# A nanobody at the strands and loops of ErpA

An arginine on a β-strand, with a valine and a glutamate on a strand nearby, marked the site where a nanobody (VHH) was modelled against ErpA, a bacterial iron-sulfur cluster insertion protein. Loops rich in proline and acidic residues lay around it. All structures and outcomes here came from computation, so they are plausible predictions that no measurement has confirmed.

Target sequence: METETPVLAVTEKAARKIRALAEKEGRPGAALRLRVVAGGCSGFSYELSFADGPEPDDHVIEVEGVRVLVDPRSAPIVRGSTLDFHDALLGGGLKVRNPQAVHECACGESFAI

Starting nanobody: DVQLVESGGGLVQAGGSLRLSCAASGFTISKNYTYWGRQAPGKGREWVSDIMRKGGRTYYASSVKGRFTISRDNAKNTLYLQMNNLKPEDTALYYCVKNPGYGDSGPNVWGQGTQVTVSS

Predicted starting complex, target first:
Amino acid sequence: METETPVLAVTEKAARKIRALAEKEGRPGAALRLRVVAGGCSGFSYELSFADGPEPDDHVIEVEGVRVLVDPRSAPIVRGSTLDFHDALLGGGLKVRNPQAVHECACGESFAI
Amino acid sequence: DVQLVESGGGLVQAGGSLRLSCAASGFTISKNYTYWGRQAPGKGREWVSDIMRKGGRTYYASSVKGRFTISRDNAKNTLYLQMNNLKPEDTALYYCVKNPGYGDSGPNVWGQGTQVTVSS
Repeated sequence: METETPVLAVTEKAARKIRALAEKEGRPGAALRLRVVAGGCSGFSYELSFADGPEPDDHVIEVEGVRVLVDPRSAPIVRGSTLDFHDALLGGGLKVRNPQAVHECACGESFAI
Repeated sequence: DVQLVESGGGLVQAGGSLRLSCAASGFTISKNYTYWGRQAPGKGREWVSDIMRKGGRTYYASSVKGRFTISRDNAKNTLYLQMNNLKPEDTALYYCVKNPGYGDSGPNVWGQGTQVTVSS
């Protein structure tokens, strides 16, 4: 069996927050889709949205009964990243830390690889 | 050497029931995300239902919720879909899908599917 760097690690804290957010949105059990999009000061940014289930060829990460989806185009760009939740009032929320990023905007909302 | 073999499809009258099976080989369904999808004639592929590897939570597309039940037998390495109160719009090729494993960037693996045809 061949072991590779995970597409995305999701912390238990992030999984619990995703579940809470889905319930607040009236969509209990919805999956969270992470997508890399063009934008921001450094050329790429992350888009988080809810989905009912995977699309064809999605990577599915299951943590604490929560599904996180990464489309096949985003997967190589985010490989090795961690999705975490920061509880701080300033700069808090769901955050992606990507070790492949060679430049991040000062605001932390965009990156380049 | 990964294989997914679906069975249990057929022709059934509206309101009827069918039980589909998806026998997996070359991997363990309890350690890999595996789900049921379907493709109606002339339509795209559609996710239908999944079951979580841990805890056994189940999720369903809104069009089948309350009528379909997914289950898993780890000892037989088999995924099931019980379909009740079938409607003509449920007519489709039903297949199971293995998602790439943790850290794997490869494509999904698909079964050949089993045809379900619901007549009115």

Numbering runs sequentially along each chain and follows no antibody scheme. All edits were to the binder, and each candidate was built from and compared with the best design so far, called the reference.

## The central strands

At the start, binder D50, M52 and Y59 in CDR2 surrounded that arginine, target R67. Binder R53 engaged target E62, Y33 in CDR1 rested on target V60, and Y35 and several framework residues covered the target's P54–P56 loop.

D50→Y/Y59→L gave a large predicted loss. The aspartate had formed a salt bridge with target R67, and the tyrosine had lain against target G29 and R67. Afterwards the nanobody could not be placed reliably, perhaps because the arginine had lost both its countercharge and an aromatic neighbour.

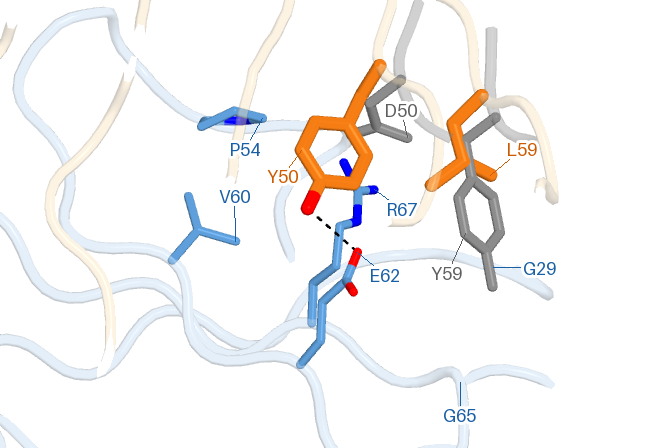
D50→Y/Y59→L is shown near target G29 and R67, with old side chains gray, new ones orange and target residues blue. In every panel, a dashed line is a polar contact in that particular model; a bond that most other predictions lack is treated as absent in the text.

Y102→W/P107→I, in CDR3, was far inferior by the score. Binder Y102 had only grazed target P6, L8 and A9, and P107 had no regular partner, so the contacts did not explain why the pose became uncertain. A change in loop shape was one possibility.

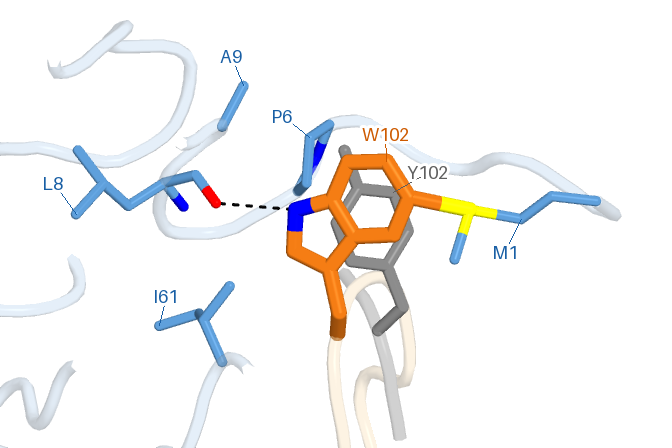
Y102→W is shown with target P6, L8, A9 and I61.

With Y33→K/R53→P, the modelled interface deteriorated severely. Binder Y33 had covered target V60, while R53 had held target E62 through a salt bridge and hydrogen bonds involving both backbones. Proline has neither a charge nor a backbone NH, and lysine is a poor partner for valine, so either edit could explain the lack of a settled pose.

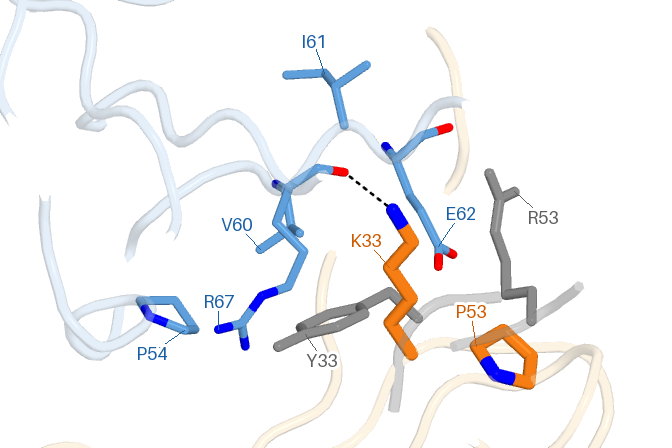
Y33→K/R53→P appears beside target V60 and E62.

## CDR3, target R79 and the neighbouring strands

N99→V/S105→L brought a predicted gain and became the reference. Binder V99 gave up the asparagine's hydrogen bond to the backbone of target D58 but still lay against target V60. Binder L105 traded the serine's hydrogen bond to target R79 for packing against target A75 and R79. Nonpolar contact apparently outweighed these losses, along with that of a bond from binder R53 to the target E62 backbone, though neither edit could be credited alone.

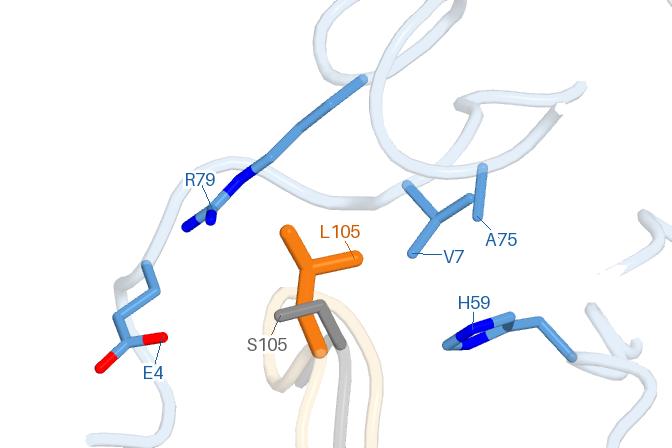
S105→L is drawn with target A75 and R79.

Predicted binding was sharply reduced by R53→G/L105→V, and no dependable pose remained. Glycine removed the side chain that had paired with target E62, while valine shortened the one that had reached target A75 and R79. Either loss may have mattered.

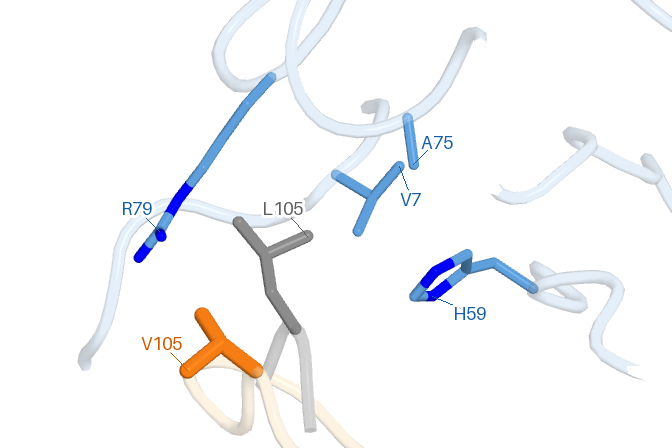
L105→V is overlaid on the earlier pose near target A75 and R79.

D50→L/R57→K was predicted to be very harmful, leaving the binder's placement unresolved. Binder R57 had merely brushed target G65, and lysine kept its charge. The likelier cause was therefore leucine, which resembles aspartate in shape but cannot form a salt bridge with target R67.

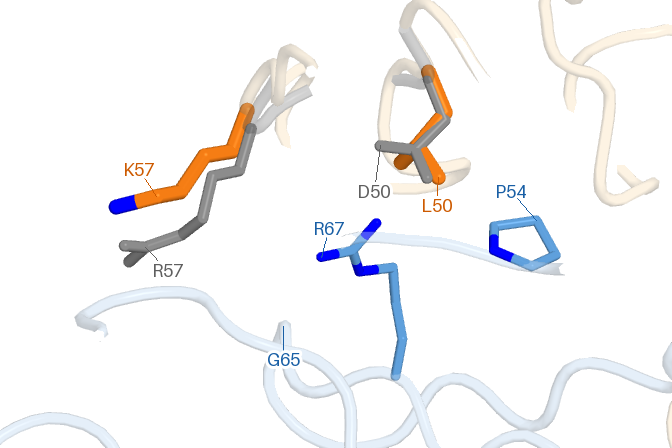
D50→L/R57→K is laid onto the earlier pose beside target G65 and R67.

## The target's N-terminal loop and CDR2's patch

G103→Y/L105→D left predicted binding essentially unchanged, and the reference stayed. Where glycine had made a backbone hydrogen bond to target R79, tyrosine lay along target T5 and P6. Aspartate replaced the leucine's packing with a salt bridge to target R79. The edits may each have been neutral, or may have offset one another.

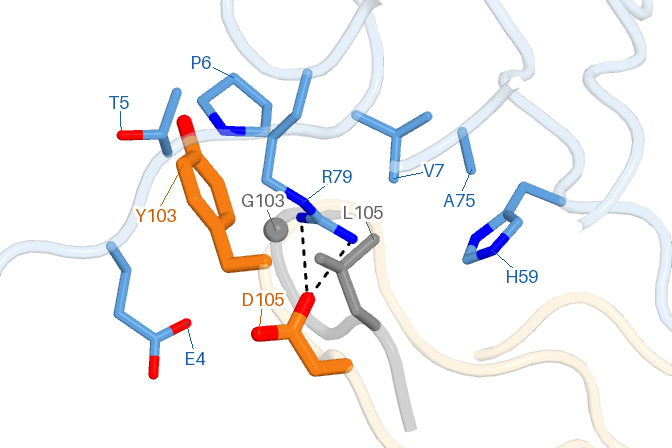
G103→Y/L105→D is shown among target T5, P6 and R79.

The modelled interface improved with M52→L/G103→Y, and both edits were carried forward. Binder L52 kept the methionine's contacts with target E62 and R67 and added target G65, which binder R57 now also met. Binder Y103 spread across target E4, T5 and P6 while retaining the backbone bond to target R79. Aromatic rings pack well on proline, so the added coverage plausibly helped, though its share was not isolated.

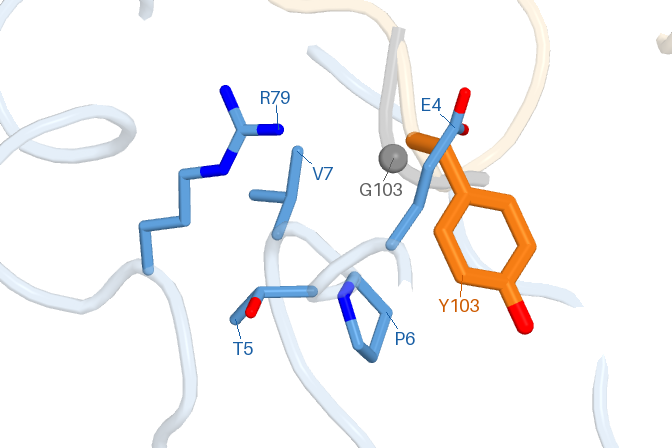
G103→Y appears with target E4, T5, P6 and R79.

## Around target G29, I61 and R67

Y59→N/Y102→H was predicted to be harmless but no better, and was not kept. Binder N59 still touched target R67 but lost target G29 and the hydrogen bond to target G65. Binder H102 preserved the tyrosine's contacts with target V7, I61 and E62. Elsewhere, gains such as a salt bridge from binder K54 to target E64 may have balanced losses such as binder Y103's bond to target R79.

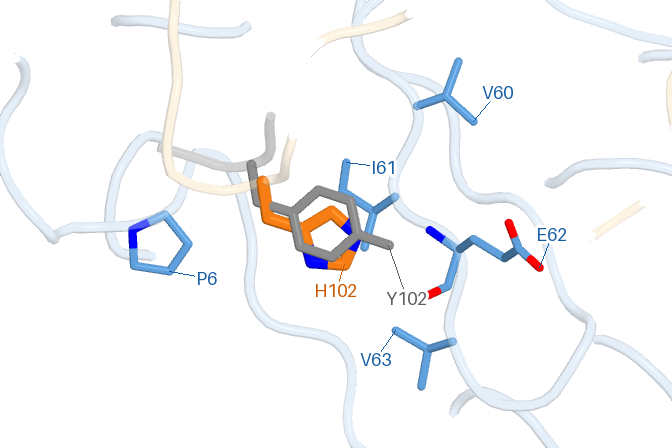
Y102→H is drawn beside target P6, I61 and E62.

A large predicted loss followed Y59→W/N108→R, with no trustworthy pose. Tryptophan may have been too bulky for the tyrosine's place by target G29, G65 and R67. Binder N108 had packed against target D57 and made a backbone hydrogen bond to it, a fit that arginine may have disturbed despite its complementary charge.

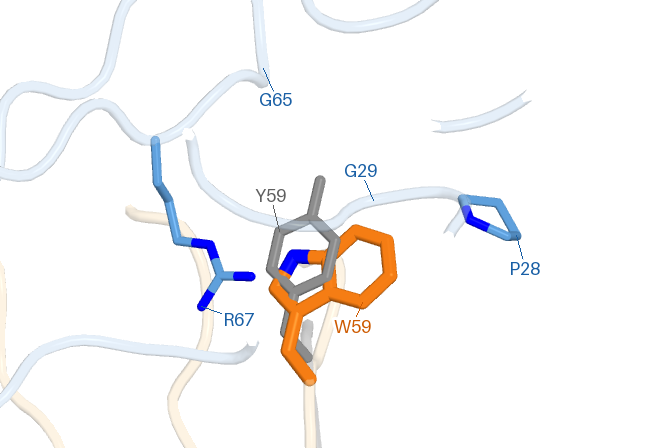
Y59→W is shown with target G29, G65 and R67.

D50→Y/Y103→F proved greatly inferior by the score, and its placement was uncertain. Phenylalanine retained the ring that had covered target E4, T5 and P6, so suspicion fell mainly on losing binder D50's salt bridge to target R67.

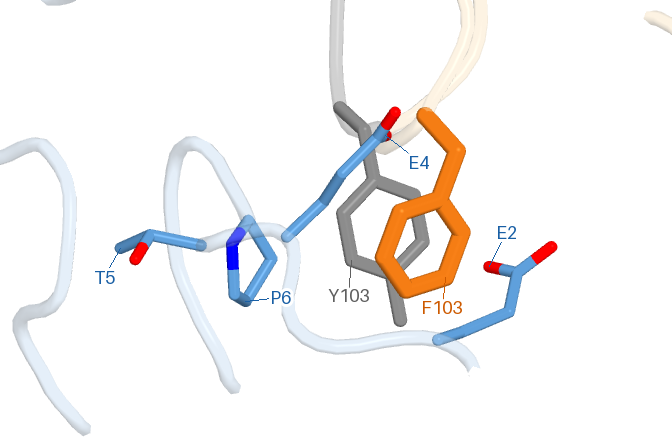
Y103→F is superimposed on the earlier pose by target E4, T5 and P6.

Under D50→S/N108→D, predicted binding fell steeply and no clear pose emerged. Serine is small, which suggested that trouble at binder position 50 concerned charge more than crowding. However, D108 also put an acid where asparagine had touched target D57, so repulsion may have contributed.

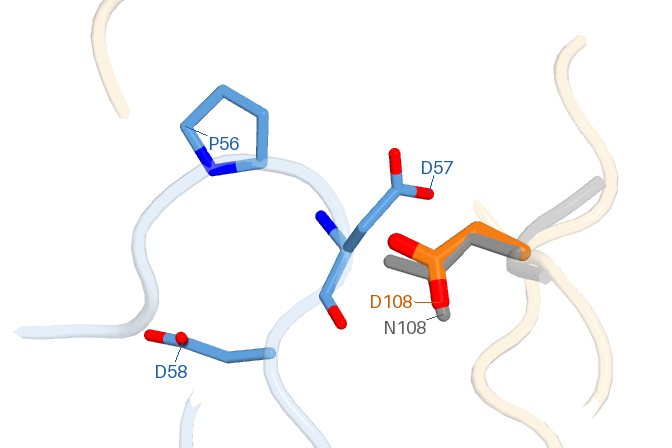
N108→D is laid onto the earlier pose near target P56, D57 and D58.

Y33→F/Y59→I made the modelled interface much worse, leaving the arrangement in doubt. Binder position 33 kept the ring that had met target P54, V60 and R67. Position 59 lost both its flat ring and its hydrogen-bonding hydroxyl beside target G29, G65 and R67, chemically the larger change.

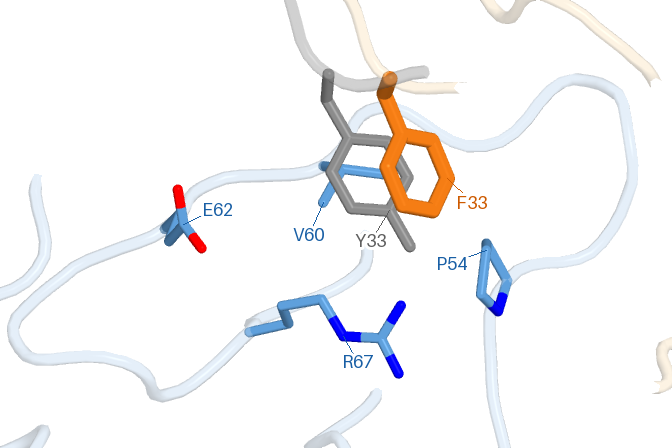
Y33→F appears among target P54, V60 and R67.

Y59→H/Y102→V was superior by the score and became the reference. Binder H59 kept a ring against target G29 and R67, and hydrogen-bonded to the backbone of target G29 instead of G65. Binder V102 lost the tyrosine's bond to target E62 but retained the backbone pairing with target V7 and packed against target P6 and I61. A large aromatic thus seemed unnecessary at 102, although either edit could have supplied the gain.

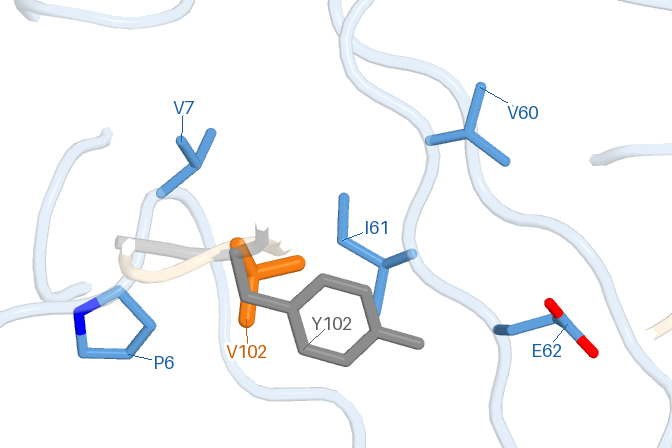
Y102→V is shown with target P6, V7 and I61.

## CDR2 between target E62 and R67

L52→K/R53→K was predicted to be strongly harmful. Binder K52 still met target E62 and G65 but no longer touched target R67, possibly repelled by it. Binder K53 kept the backbone bond to target E62 yet lost the salt bridge, suggesting that a positive charge alone did not ensure that pairing. Binder H59's bond to target G29 also disappeared.

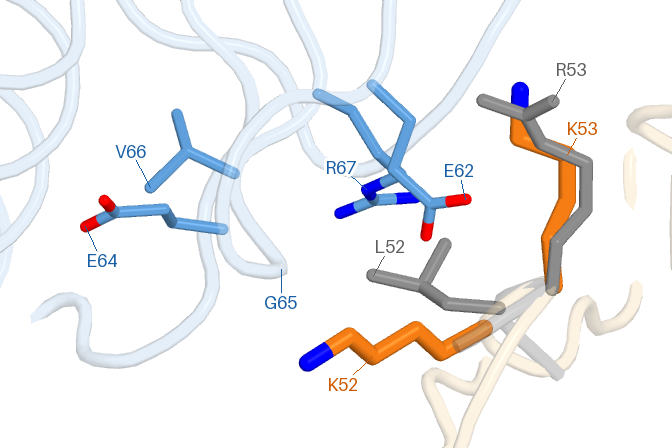
L52→K/R53→K is drawn with target E62, G65 and R67.

The modelled interface deteriorated badly with L52→H/H59→K. Binder H52 only skimmed target E62 and G65, where leucine had packed, and neighbouring R53 lost its backbone bond and packing with target E62. Binder K59 still reached target G29 and R67 but brought a positive charge close to the arginine, probably at a cost.

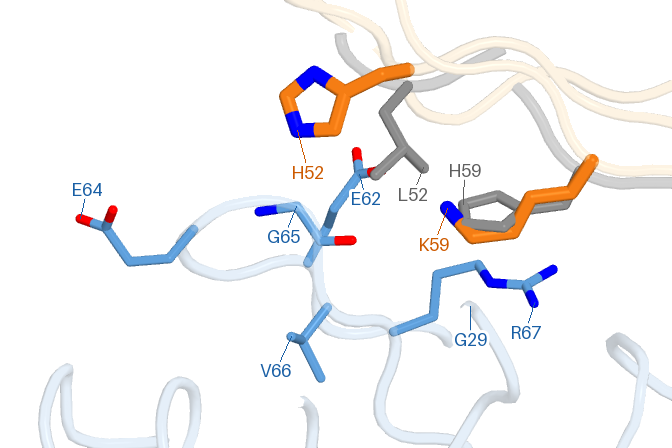
L52→H/H59→K appears beside target G29, E62, G65 and R67.

## Target V60 and the rim of the site

V99→N/V102→Y, which restored two starting residues, reduced predicted binding. Asparagine added hydrogen bonds to the backbones of target D58 and V60, tyrosine added one to that of target E62, and the packing partners were unchanged. Polar groups must shed water to form such bonds, which may explain why the valines together fared better.

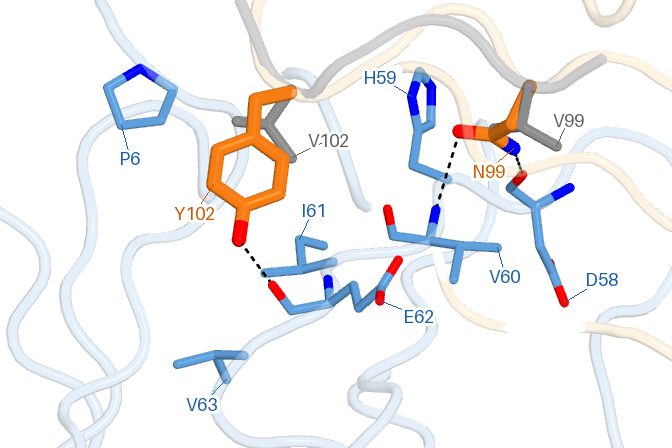
V99→N/V102→Y is shown with target D58, V60, I61 and E62.

Y33→F/D104→S was about level by the score and was not adopted. Binder F33 kept target V60 and R67 but lost target P54, while S104 lightly touched target V7 and H59, where aspartate had no steady partner. This tolerance pointed to Y59→I as the likelier problem in the earlier candidate containing F33.

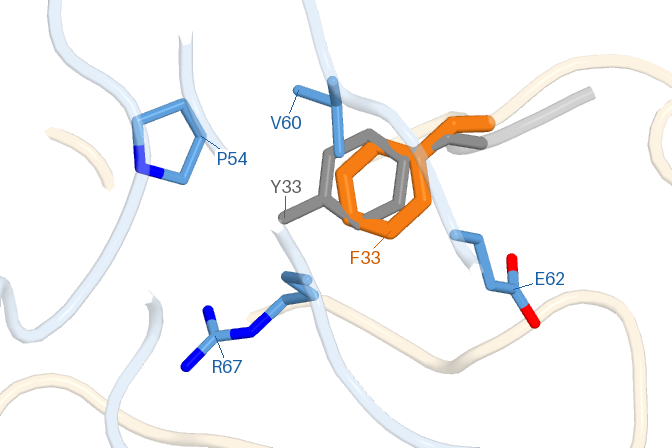
Y33→F is drawn near target P54, V60 and R67.

R57→D/H59→T produced a predicted loss. Aspartate removed a positive charge from near target R19 but found no lasting contact. Threonine touched and hydrogen-bonded to target R67 while giving up target G29. Since N59 had also lost that glycine in a neutral candidate, the contacts did not fully explain the result.

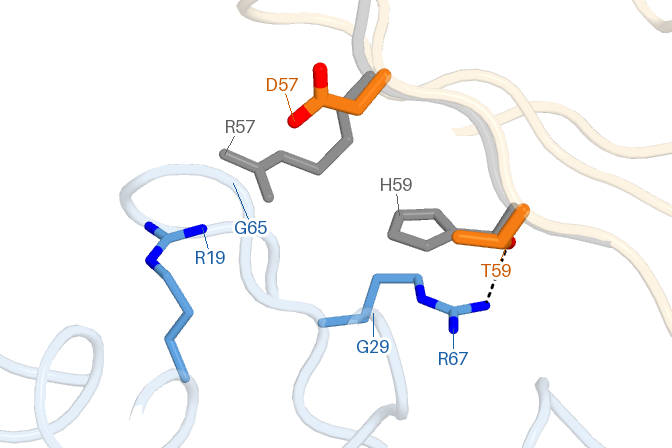
R57→D/H59→T appears with target R19, G29 and R67.

## The whole interface

The best design was the reference established by Y59→H/Y102→V. It carried M52→L/Y59→H/N99→V/Y102→V/G103→Y/S105→L, was far superior to the start by the score, and had a confidently modelled interface.

Final nanobody: DVQLVESGGGLVQAGGSLRLSCAASGFTISKNYTYWGRQAPGKGREWVSDILRKGGRTHYASSVKGRFTISRDNAKNTLYLQMNNLKPEDTALYYCVKVPGVYDLGPNVWGQGTQVTVSS

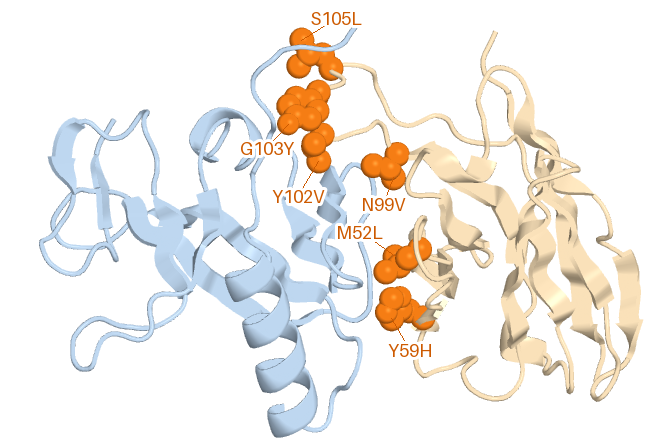
The final complex is shown with the target pale blue, the binder pale orange and side chains differing from the start as orange spheres.

Because edits came in pairs, preferences at single positions remained inferences. Above all, the predictions favored keeping two charge pairs, binder D50 with target R67 and binder R53 with target E62. Around them they favored leucine at binder position 52, a modest hydrogen-bonding ring such as histidine at 59, and an aromatic at 33 over target V60. In CDR3 they favored valines at 99 and 102 against target V60 and I61, tyrosine at 103 along the target's N-terminal loop, and leucine at 105 against target R79. Binder Y35, R45, W47 and W110 covered the target's P54–P56 loop but were never varied.

The predictions disfavored candidates that replaced binder D50 or R53, put lysine or histidine at 52, charged position 108, or placed leucine, isoleucine, tryptophan or lysine at 59. With the two salt bridges intact, they tended to favor well-fitted nonpolar packing over additional hydrogen bonds.